Client: What surface of the phage RecA-dependent nuclease does this antibody Fv cover?

Consultant: A mostly helical patch with adjoining loops, mixing hydrophobic and charged side chains. All structures and outcomes here come from computation, not experiment.

Client: The target sequence is: MKGRSVNAEEKRFHDMLASHIGCIACSKDGIFTSWVSIHHIDGRVKKNAHWWVLPLCGPHHQDAGIPGVIAVHPWKARFEKKYGFQLSLVAECIQILLDRGCAVPHAALVANGMAEEVAA

The starting Fv, numbered sequentially along each chain, is: VH: EVQLQQSGAEVVRSGASVKLSCTASGFTIKKYDMHWVKQRPEKGLEWIGAIYFREGGTEYVPKFQGKATMTADTSSNTAYLQLSSLTSEDTAVYYCNAARFFGLWGLGYWGQGTLVTVSA VL: DIVMTQSQKFMSTSVGDRVSITCKASQNIQNRVAWYQQKPGQSPKLMIYFASKRYTGVPDRFTGSGSGTDFTLTISNMQSEDLADYFCQQSFGNIKTFGAGTKLELK

Predicted starting complex, target first:
Amino acid sequence: MKGRSVNAEEKRFHDMLASHIGCIACSKDGIFTSWVSIHHIDGRVKKNAHWWVLPLCGPHHQDAGIPGVIAVHPWKARFEKKYGFQLSLVAECIQILLDRGCAVPHAALVANGMAEEVAA
Amino acid sequence: EVQLQQSGAEVVRSGASVKLSCTASGFTIKKYDMHWVKQRPEKGLEWIGAIYFREGGTEYVPKFQGKATMTADTSSNTAYLQLSSLTSEDTAVYYCNAARFFGLWGLGYWGQGTLVTVSA
Amino acid sequence: DIVMTQSQKFMSTSVGDRVSITCKASQNIQNRVAWYQQKPGQSPKLMIYFASKRYTGVPDRFTGSGSGTDFTLTISNMQSEDLADYFCQQSFGNIKTFGAGTKLELK
Repeated sequence: MKGRSVNAEEKRFHDMLASHIGCIACSKDGIFTSWVSIHHIDGRVKKNAHWWVLPLCGPHHQDAGIPGVIAVHPWKARFEKKYGFQLSLVAECIQILLDRGCAVPHAALVANGMAEEVAA
Repeated sequence: EVQLQQSGAEVVRSGASVKLSCTASGFTIKKYDMHWVKQRPEKGLEWIGAIYFREGGTEYVPKFQGKATMTADTSSNTAYLQLSSLTSEDTAVYYCNAARFFGLWGLGYWGQGTLVTVSA
Repeated sequence: DIVMTQSQKFMSTSVGDRVSITCKASQNIQNRVAWYQQKPGQSPKLMIYFASKRYTGVPDRFTGSGSGTDFTLTISNMQSEDLADYFCQQSFGNIKTFGAGTKLELK
């Protein structure tokens, strides 16, 4: 089953991740890599699926057999041992964006447990 | 007021087991991580591991696997640390602490500590 | 394993001094450092996280700095209640590690 399309706020969040952070795994290796795709931690179907995302370069996203490079697919456990739990990495990404004065969508904060929903 | 209240000091014989408790008030532990830290007298701090209640899962430092077992009863808002096959190296103060996001922002809430003394 | 090294075990100081406590990581950990204060008979207290952000209630005379491998906790205008052990801790990996601590003492 395909999930829903990304809305404007979700796209804005994804673009912030790509432009300000690049590959979060490369960043932890001390390297800035700007060419990334958006990795969905828990698929595309759930309500918050497009907020539970990481910016990853190709080699860190999908295994390409490159020696010394651990991709989250299919090596989730090894990836997380080296770079941290994926939900922790999302929180790190959001904190970096906030520290740079980016206008992170409130829904991203709520979906990642960094803020509460605004009461009507 | 937020508080973590730990069980009282223990004197236990070598080879035995002990189970320490940590009860939270002012918040519910199931929305947090519960971390455990060992401190031997006048020595540094050693992180033992954590239970991540919101995200699910546990993490142990390898040297403590088999030595320490972390559990919890969320209905009584209490976390537990069991130490088995005690030796003199286990004589220490044990702290529980509550944090969020796998300790990304540090360990903010600390219990008062429980002294465990292992006798021959 | 990420080793956090506090090379100064003891530091002598006086009230009113500016004191700097250093911590070195065995690898680049970006800004993923926390600092704790511990007084005798008490639990550690979180002072600084993300290398430079003060935890709630921490006086602004405490400042953290550094990135990469070298980190510093600075106490300006040192007060008698600041005499304590200070520990750094990395939060870069899933497994947390602490420095061995630096004890501030009066001259």

What does VL Phe50His + Asn94Asp do?

Consultant: VL Phe50 rests against target Gln95, while VL Asn94 hydrogen-bonds to the backbone of target Glu80 and Phe85. Predicted binding is greatly reduced. No reliable pose emerges, though aspartate's inability to donate hydrogen bonds may matter.

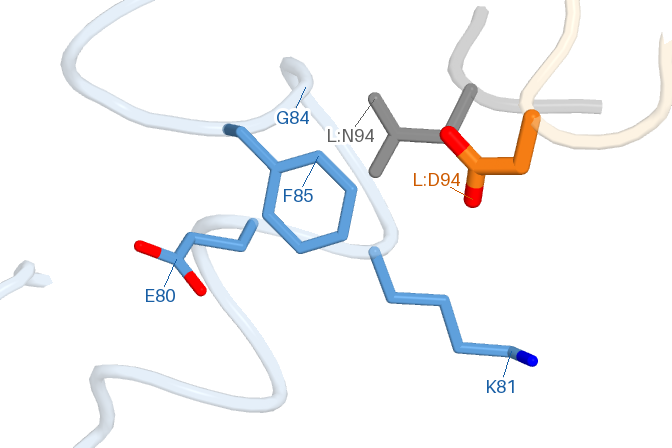
VL Asn94Asp near target Glu80 and Phe85, with the old side chain gray, the new orange and target residues blue. The close-ups each come from a single predicted structure, whose polar contacts are dashed; some don't hold up in repeat predictions, and the text doesn't count them.

Client: And VH Glu55Asp + Gly57Ala?

Consultant: VH Glu55 touches target Leu87; VH Gly57 has no stable contact. Predicted binding is improved, making this the running best. Asp55 leaves the target, Ala57 meets target Phe85, and VH Arg54 reaches Leu87. The added methyl plausibly suits the aromatic ring, but either mutation could be responsible.

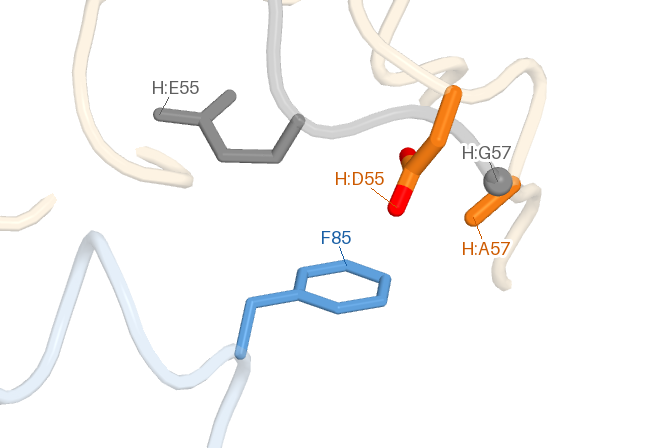
VH Glu55Asp + Gly57Ala near target Phe85, with the old binder overlaid on the new pose.

Client: What about VH Arg100Gln + VL Lys53Arg?

Consultant: VH Arg100 hydrogen-bonds to target Gly113's backbone, and VL Lys53 forms a salt bridge with target Asp99. This candidate sharply reduces predicted binding. Arg53 keeps the bridge, but Gln100 only grazes Gly113 and VH Phe101 loses its backbone bond to target Ser88, suggesting a shifted loop.

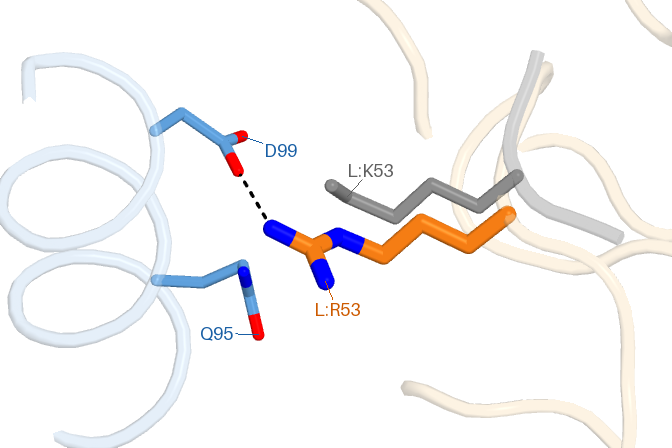
VL Lys53Arg beside target Gln95 and Asp99.

Client: How does VH Arg100His + VL Phe50Ser fare?

Consultant: The arginine bonds to target Gly113, and the phenylalanine lies against target Gln95. Predicted binding is reduced. Neither replacement holds a contact, probably because both are too short.

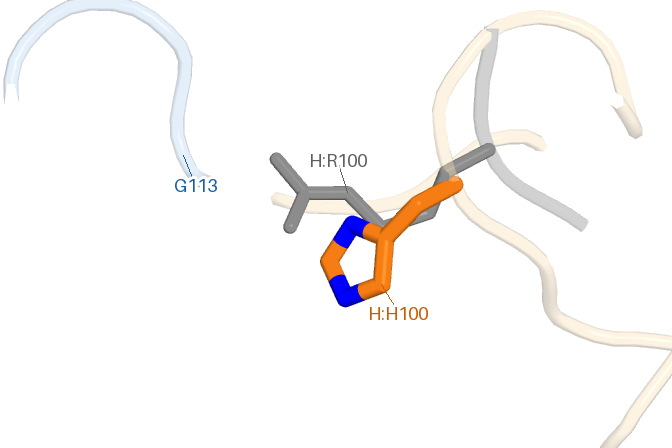
VH Arg100His near target Gly113.

Client: And VH Trp105Tyr + VL Phe92Tyr?

Consultant: VH Trp105 leans on target Met114; VL Phe92 lies along target Lys28 and bonds to it through its own backbone. The pair reduces predicted binding. Tyr105 hydrogen-bonds to target Gln95 and Tyr92 to Lys28's backbone, perhaps too little to repay the lost hydrophobic contact with methionine.

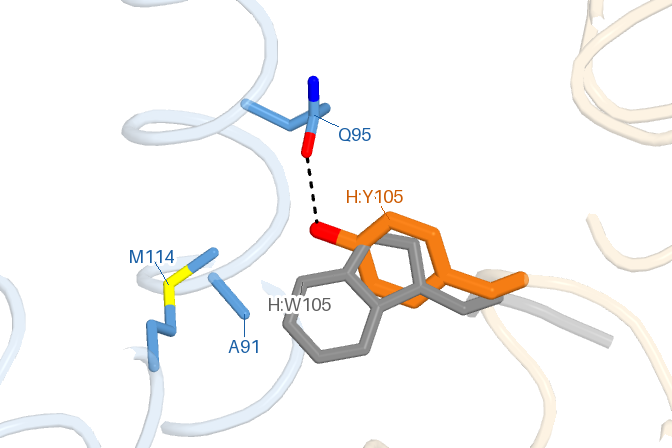
VH Trp105Tyr among target Ala91, Gln95 and Met114.

Client: What happens with VH Phe101Leu + VL Phe50Arg?

Consultant: VH Phe101 contacts target Ser88 and Ala91, and VL Phe50 touches target Gln95. Predicted binding improves, and this becomes the running best. Leu101 nestles against target Ala91, Gly113 and Met114. Arg50 keeps the Gln95 contact and takes over the salt bridge to target Asp99 from VL Lys53, while VH Arg100 releases Gly113. Leucine may fit better, and arginine offers both packing and charge, but their contributions are not separated.

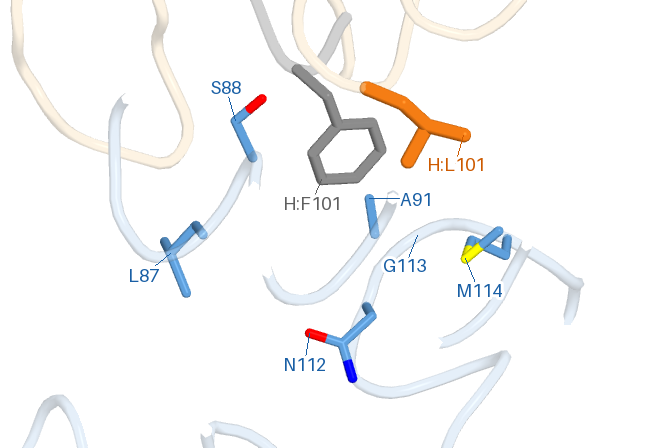
VH Phe101Leu among target Ser88, Ala91, Gly113 and Met114.

Client: And VH Tyr52Phe + Leu101Phe?

Consultant: VH Tyr52 touches target Phe85; VH Leu101 covers target Ala91, Gly113 and Met114. Here predicted binding is reduced. Phe52 loses its contact, Phe101 misses Gly113, and VH Phe102 leaves target Leu87 and Ser88. The restored ring may displace its neighbour, though the missing hydroxyl could also count.

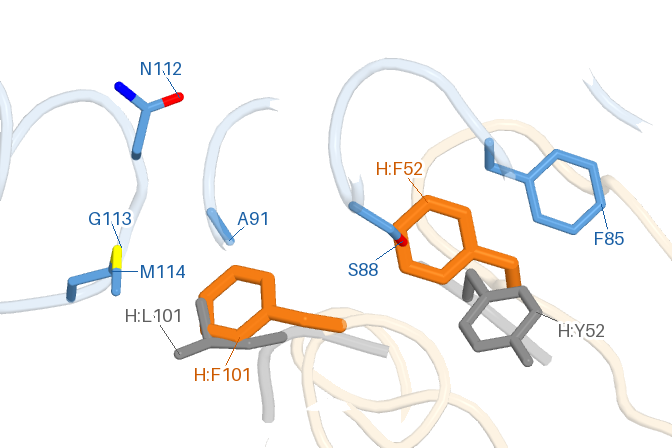
VH Tyr52Phe + Leu101Phe near target Phe85, Ala91 and Met114.

Client: What of VL Arg32Lys + Phe92Trp?

Consultant: VL Arg32 pairs with target Glu92, and VL Phe92 with target Lys28. Predicted binding is essentially unchanged, so the running best stays. Lys32 preserves the salt bridge and Trp92 the packing, without the backbone bond. Keeping a cation and an aromatic ring apparently suffices here.

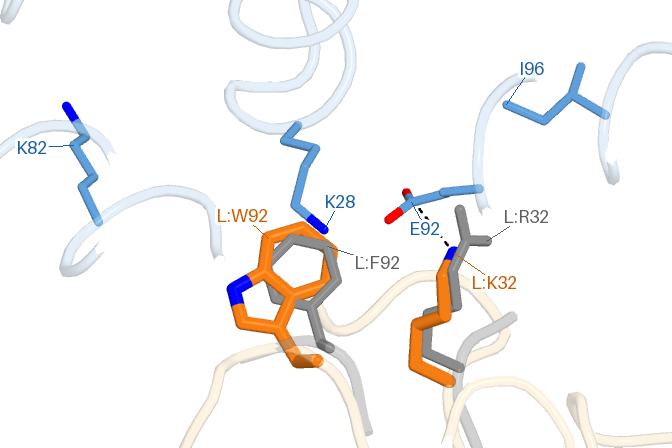
VL Arg32Lys + Phe92Trp beside target Lys28 and Glu92.

Client: How about VH Tyr52Val + Trp105Val?

Consultant: The tyrosine meets target Phe85; the tryptophan touches target Met114 and hydrogen-bonds to Gln95. The result is reduced predicted binding. Val52 still reaches Phe85, but Val105 loses contact, probably being too small to span that surface.

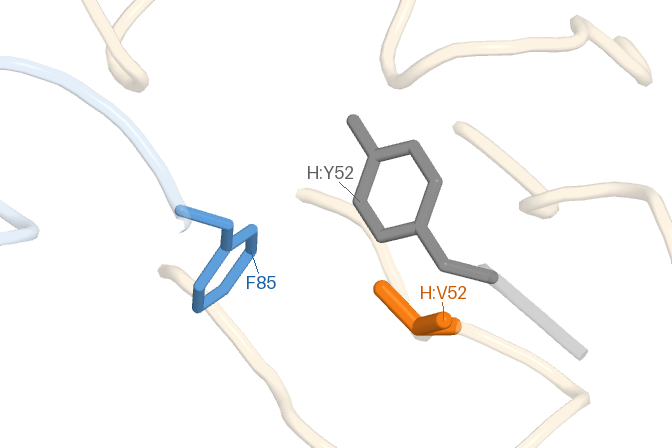
VH Tyr52Val beside target Phe85.

Client: And VL Arg32Lys + Asn94Leu?

Consultant: VL Arg32 bridges to target Glu92, and VL Asn94 bonds to the target backbone at Glu80 and Phe85. Predicted binding is heavily reduced. Lys32 keeps the bridge; Leu94 touches target Lys81, Gly84 and Phe85 without hydrogen bonding. Since lysine is tolerated alongside VL Trp92, leucine is the likelier cause.

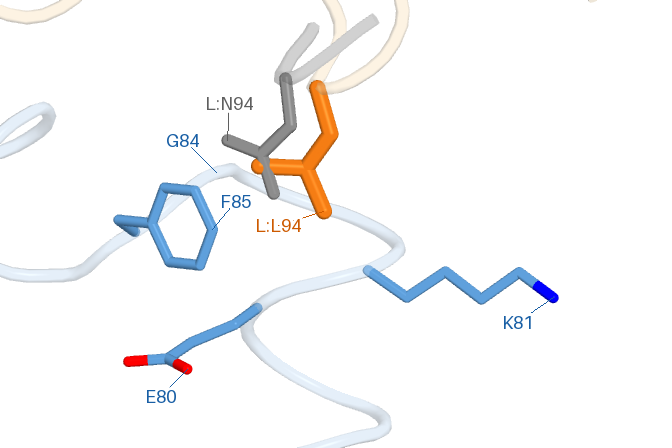
VL Asn94Leu among target Glu80, Lys81, Gly84 and Phe85.

Client: What does VH Leu101Tyr + VL Arg32Val give?

Consultant: The leucine sits against target Ala91, Gly113 and Met114, and the arginine pairs with target Glu92. Predicted binding is much reduced. With no trustworthy pose, crowding by tyrosine and the loss of charge are only possible explanations.

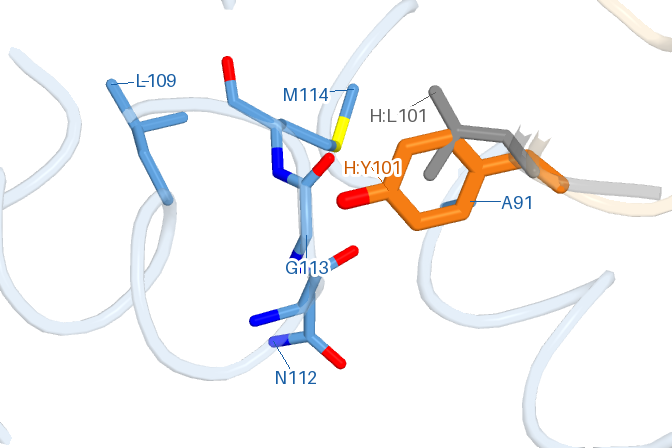
VH Leu101Tyr overlaid on the earlier pose, near target Ala91 and Met114.

Client: And VH Glu59Tyr + VL Phe92Ile?

Consultant: VH Glu59 touches target Phe85, and VL Phe92 holds target Lys28. A large reduction in predicted binding follows. Both replacements keep those contacts, and although VL Arg32 loses its packing against target Glu92, the contacts hardly explain such a drop.

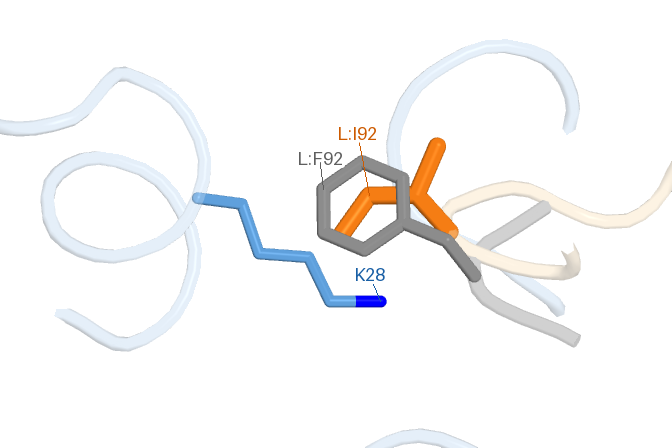
VL Phe92Ile beside target Lys28.

Client: What about VH Arg54Trp + VL Asn94Arg?

Consultant: Both original residues hydrogen-bond to target backbone, VH Arg54 at Ala111 and Asn112, VL Asn94 at Glu80 and Phe85. Predicted binding is greatly reduced. The pose is uncertain, but these bulky replacements might disrupt that bonding.

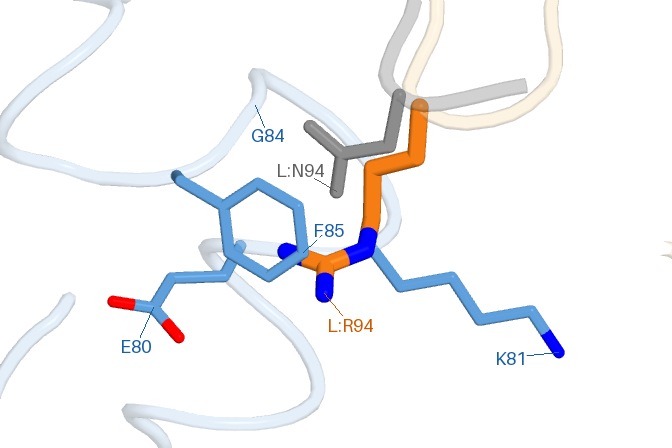
VL Asn94Arg overlaid on the earlier pose, near target Glu80 and Phe85.

Client: How does VL Phe92Ser + Asn94Gln do?

Consultant: The phenylalanine lies along target Lys28, and the asparagine bonds to target Glu80 and Phe85. These mutations strongly reduce predicted binding. Ser92 hydrogen-bonds to Lys28 but loses the packing; Gln94 touches Glu80, Gly84 and Phe85 without bonding. Its extra methylene may misplace the amide, though the lost ring could contribute.

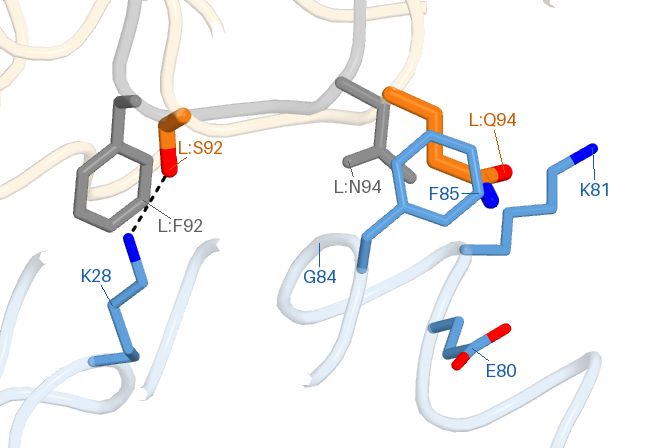
VL Phe92Ser + Asn94Gln near target Lys28, Glu80 and Phe85.

Client: And VH Arg54Gln + VL Asn94Arg?

Consultant: VH Arg54 engages the target backbone at Ala111 and Asn112, and VL Asn94 at Glu80 and Phe85. Predicted binding is severely reduced, with no dependable pose. Arg94 fares badly with either partner mutation, which casts suspicion on it, but both candidates also remove Arg54.

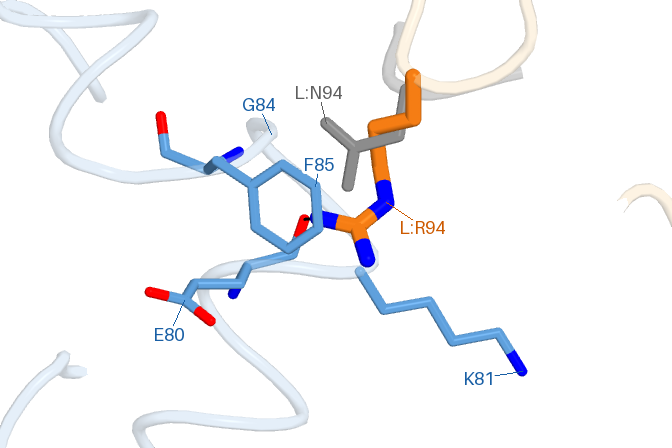
VL Asn94Arg near target Glu80, Gly84 and Phe85.

Client: What comes of VH Glu59Tyr + VL Phe92Tyr?

Consultant: The glutamate contacts target Phe85, and the phenylalanine target Lys28. Predicted binding is sharply reduced. Both tyrosines retain the packing, but the backbone bond to Lys28 goes, as do VL Gln30's side-chain bond to target Ser27 and VH Leu104's contact with target Glu92. Both candidates carrying Tyr59 do poorly, so losing the glutamate may matter, though it never changes alone.

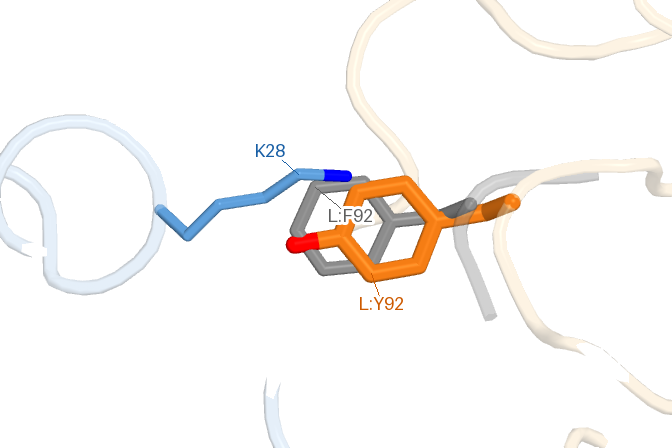
VL Phe92Tyr beside target Lys28.

Client: Which design is best overall?

Consultant: The one carrying VH Glu55Asp + Gly57Ala + Phe101Leu and VL Phe50Arg. Its predicted binding is greatly improved over the start, and its interface is modelled with confidence. Its sequence is: VH: EVQLQQSGAEVVRSGASVKLSCTASGFTIKKYDMHWVKQRPEKGLEWIGAIYFRDGATEYVPKFQGKATMTADTSSNTAYLQLSSLTSEDTAVYYCNAARLFGLWGLGYWGQGTLVTVSA VL: DIVMTQSQKFMSTSVGDRVSITCKASQNIQNRVAWYQQKPGQSPKLMIYRASKRYTGVPDRFTGSGSGTDFTLTISNMQSEDLADYFCQQSFGNIKTFGAGTKLELK

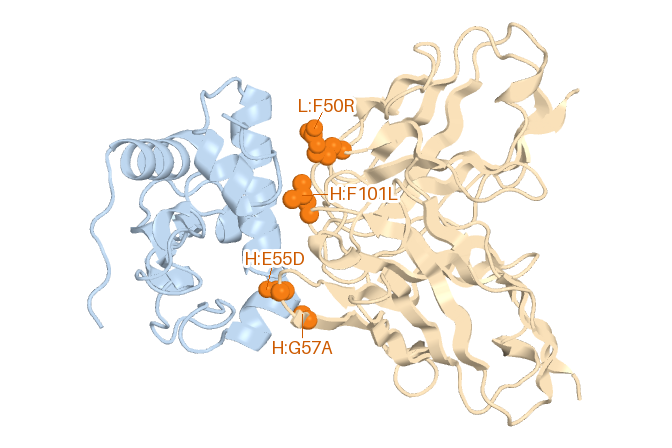
The final complex, with the target pale blue, the binder pale orange and the mutated side chains as orange spheres.

Client: So what does this target want from a binder?

Consultant: The predictions favor a hydrophobic centre: VH Leu101, Phe102, Leu104 and a large Trp105 over target Phe85, Leu87, Ala91 and Met114, with VH Tyr52 also against Phe85. Nearby, they favor short Asp55 paired with Ala57 in VH. They also favor cations at VL 32 and 50, facing target Glu92 and Asp99, and phenylalanine or perhaps tryptophan at VL 92 along target Lys28. Hydrogen bonds to the target backbone come from VL Gln30, VH Arg54 and VL Asn94, and every candidate replacing that asparagine has far weaker predicted binding.

They argue against changing VL Asn94, shrinking VH Trp105 or Arg100, removing the charge at VL 32 or VH 54, and placing tyrosine at VH 59. Because the mutations come in pairs, each single-position preference remains an inference.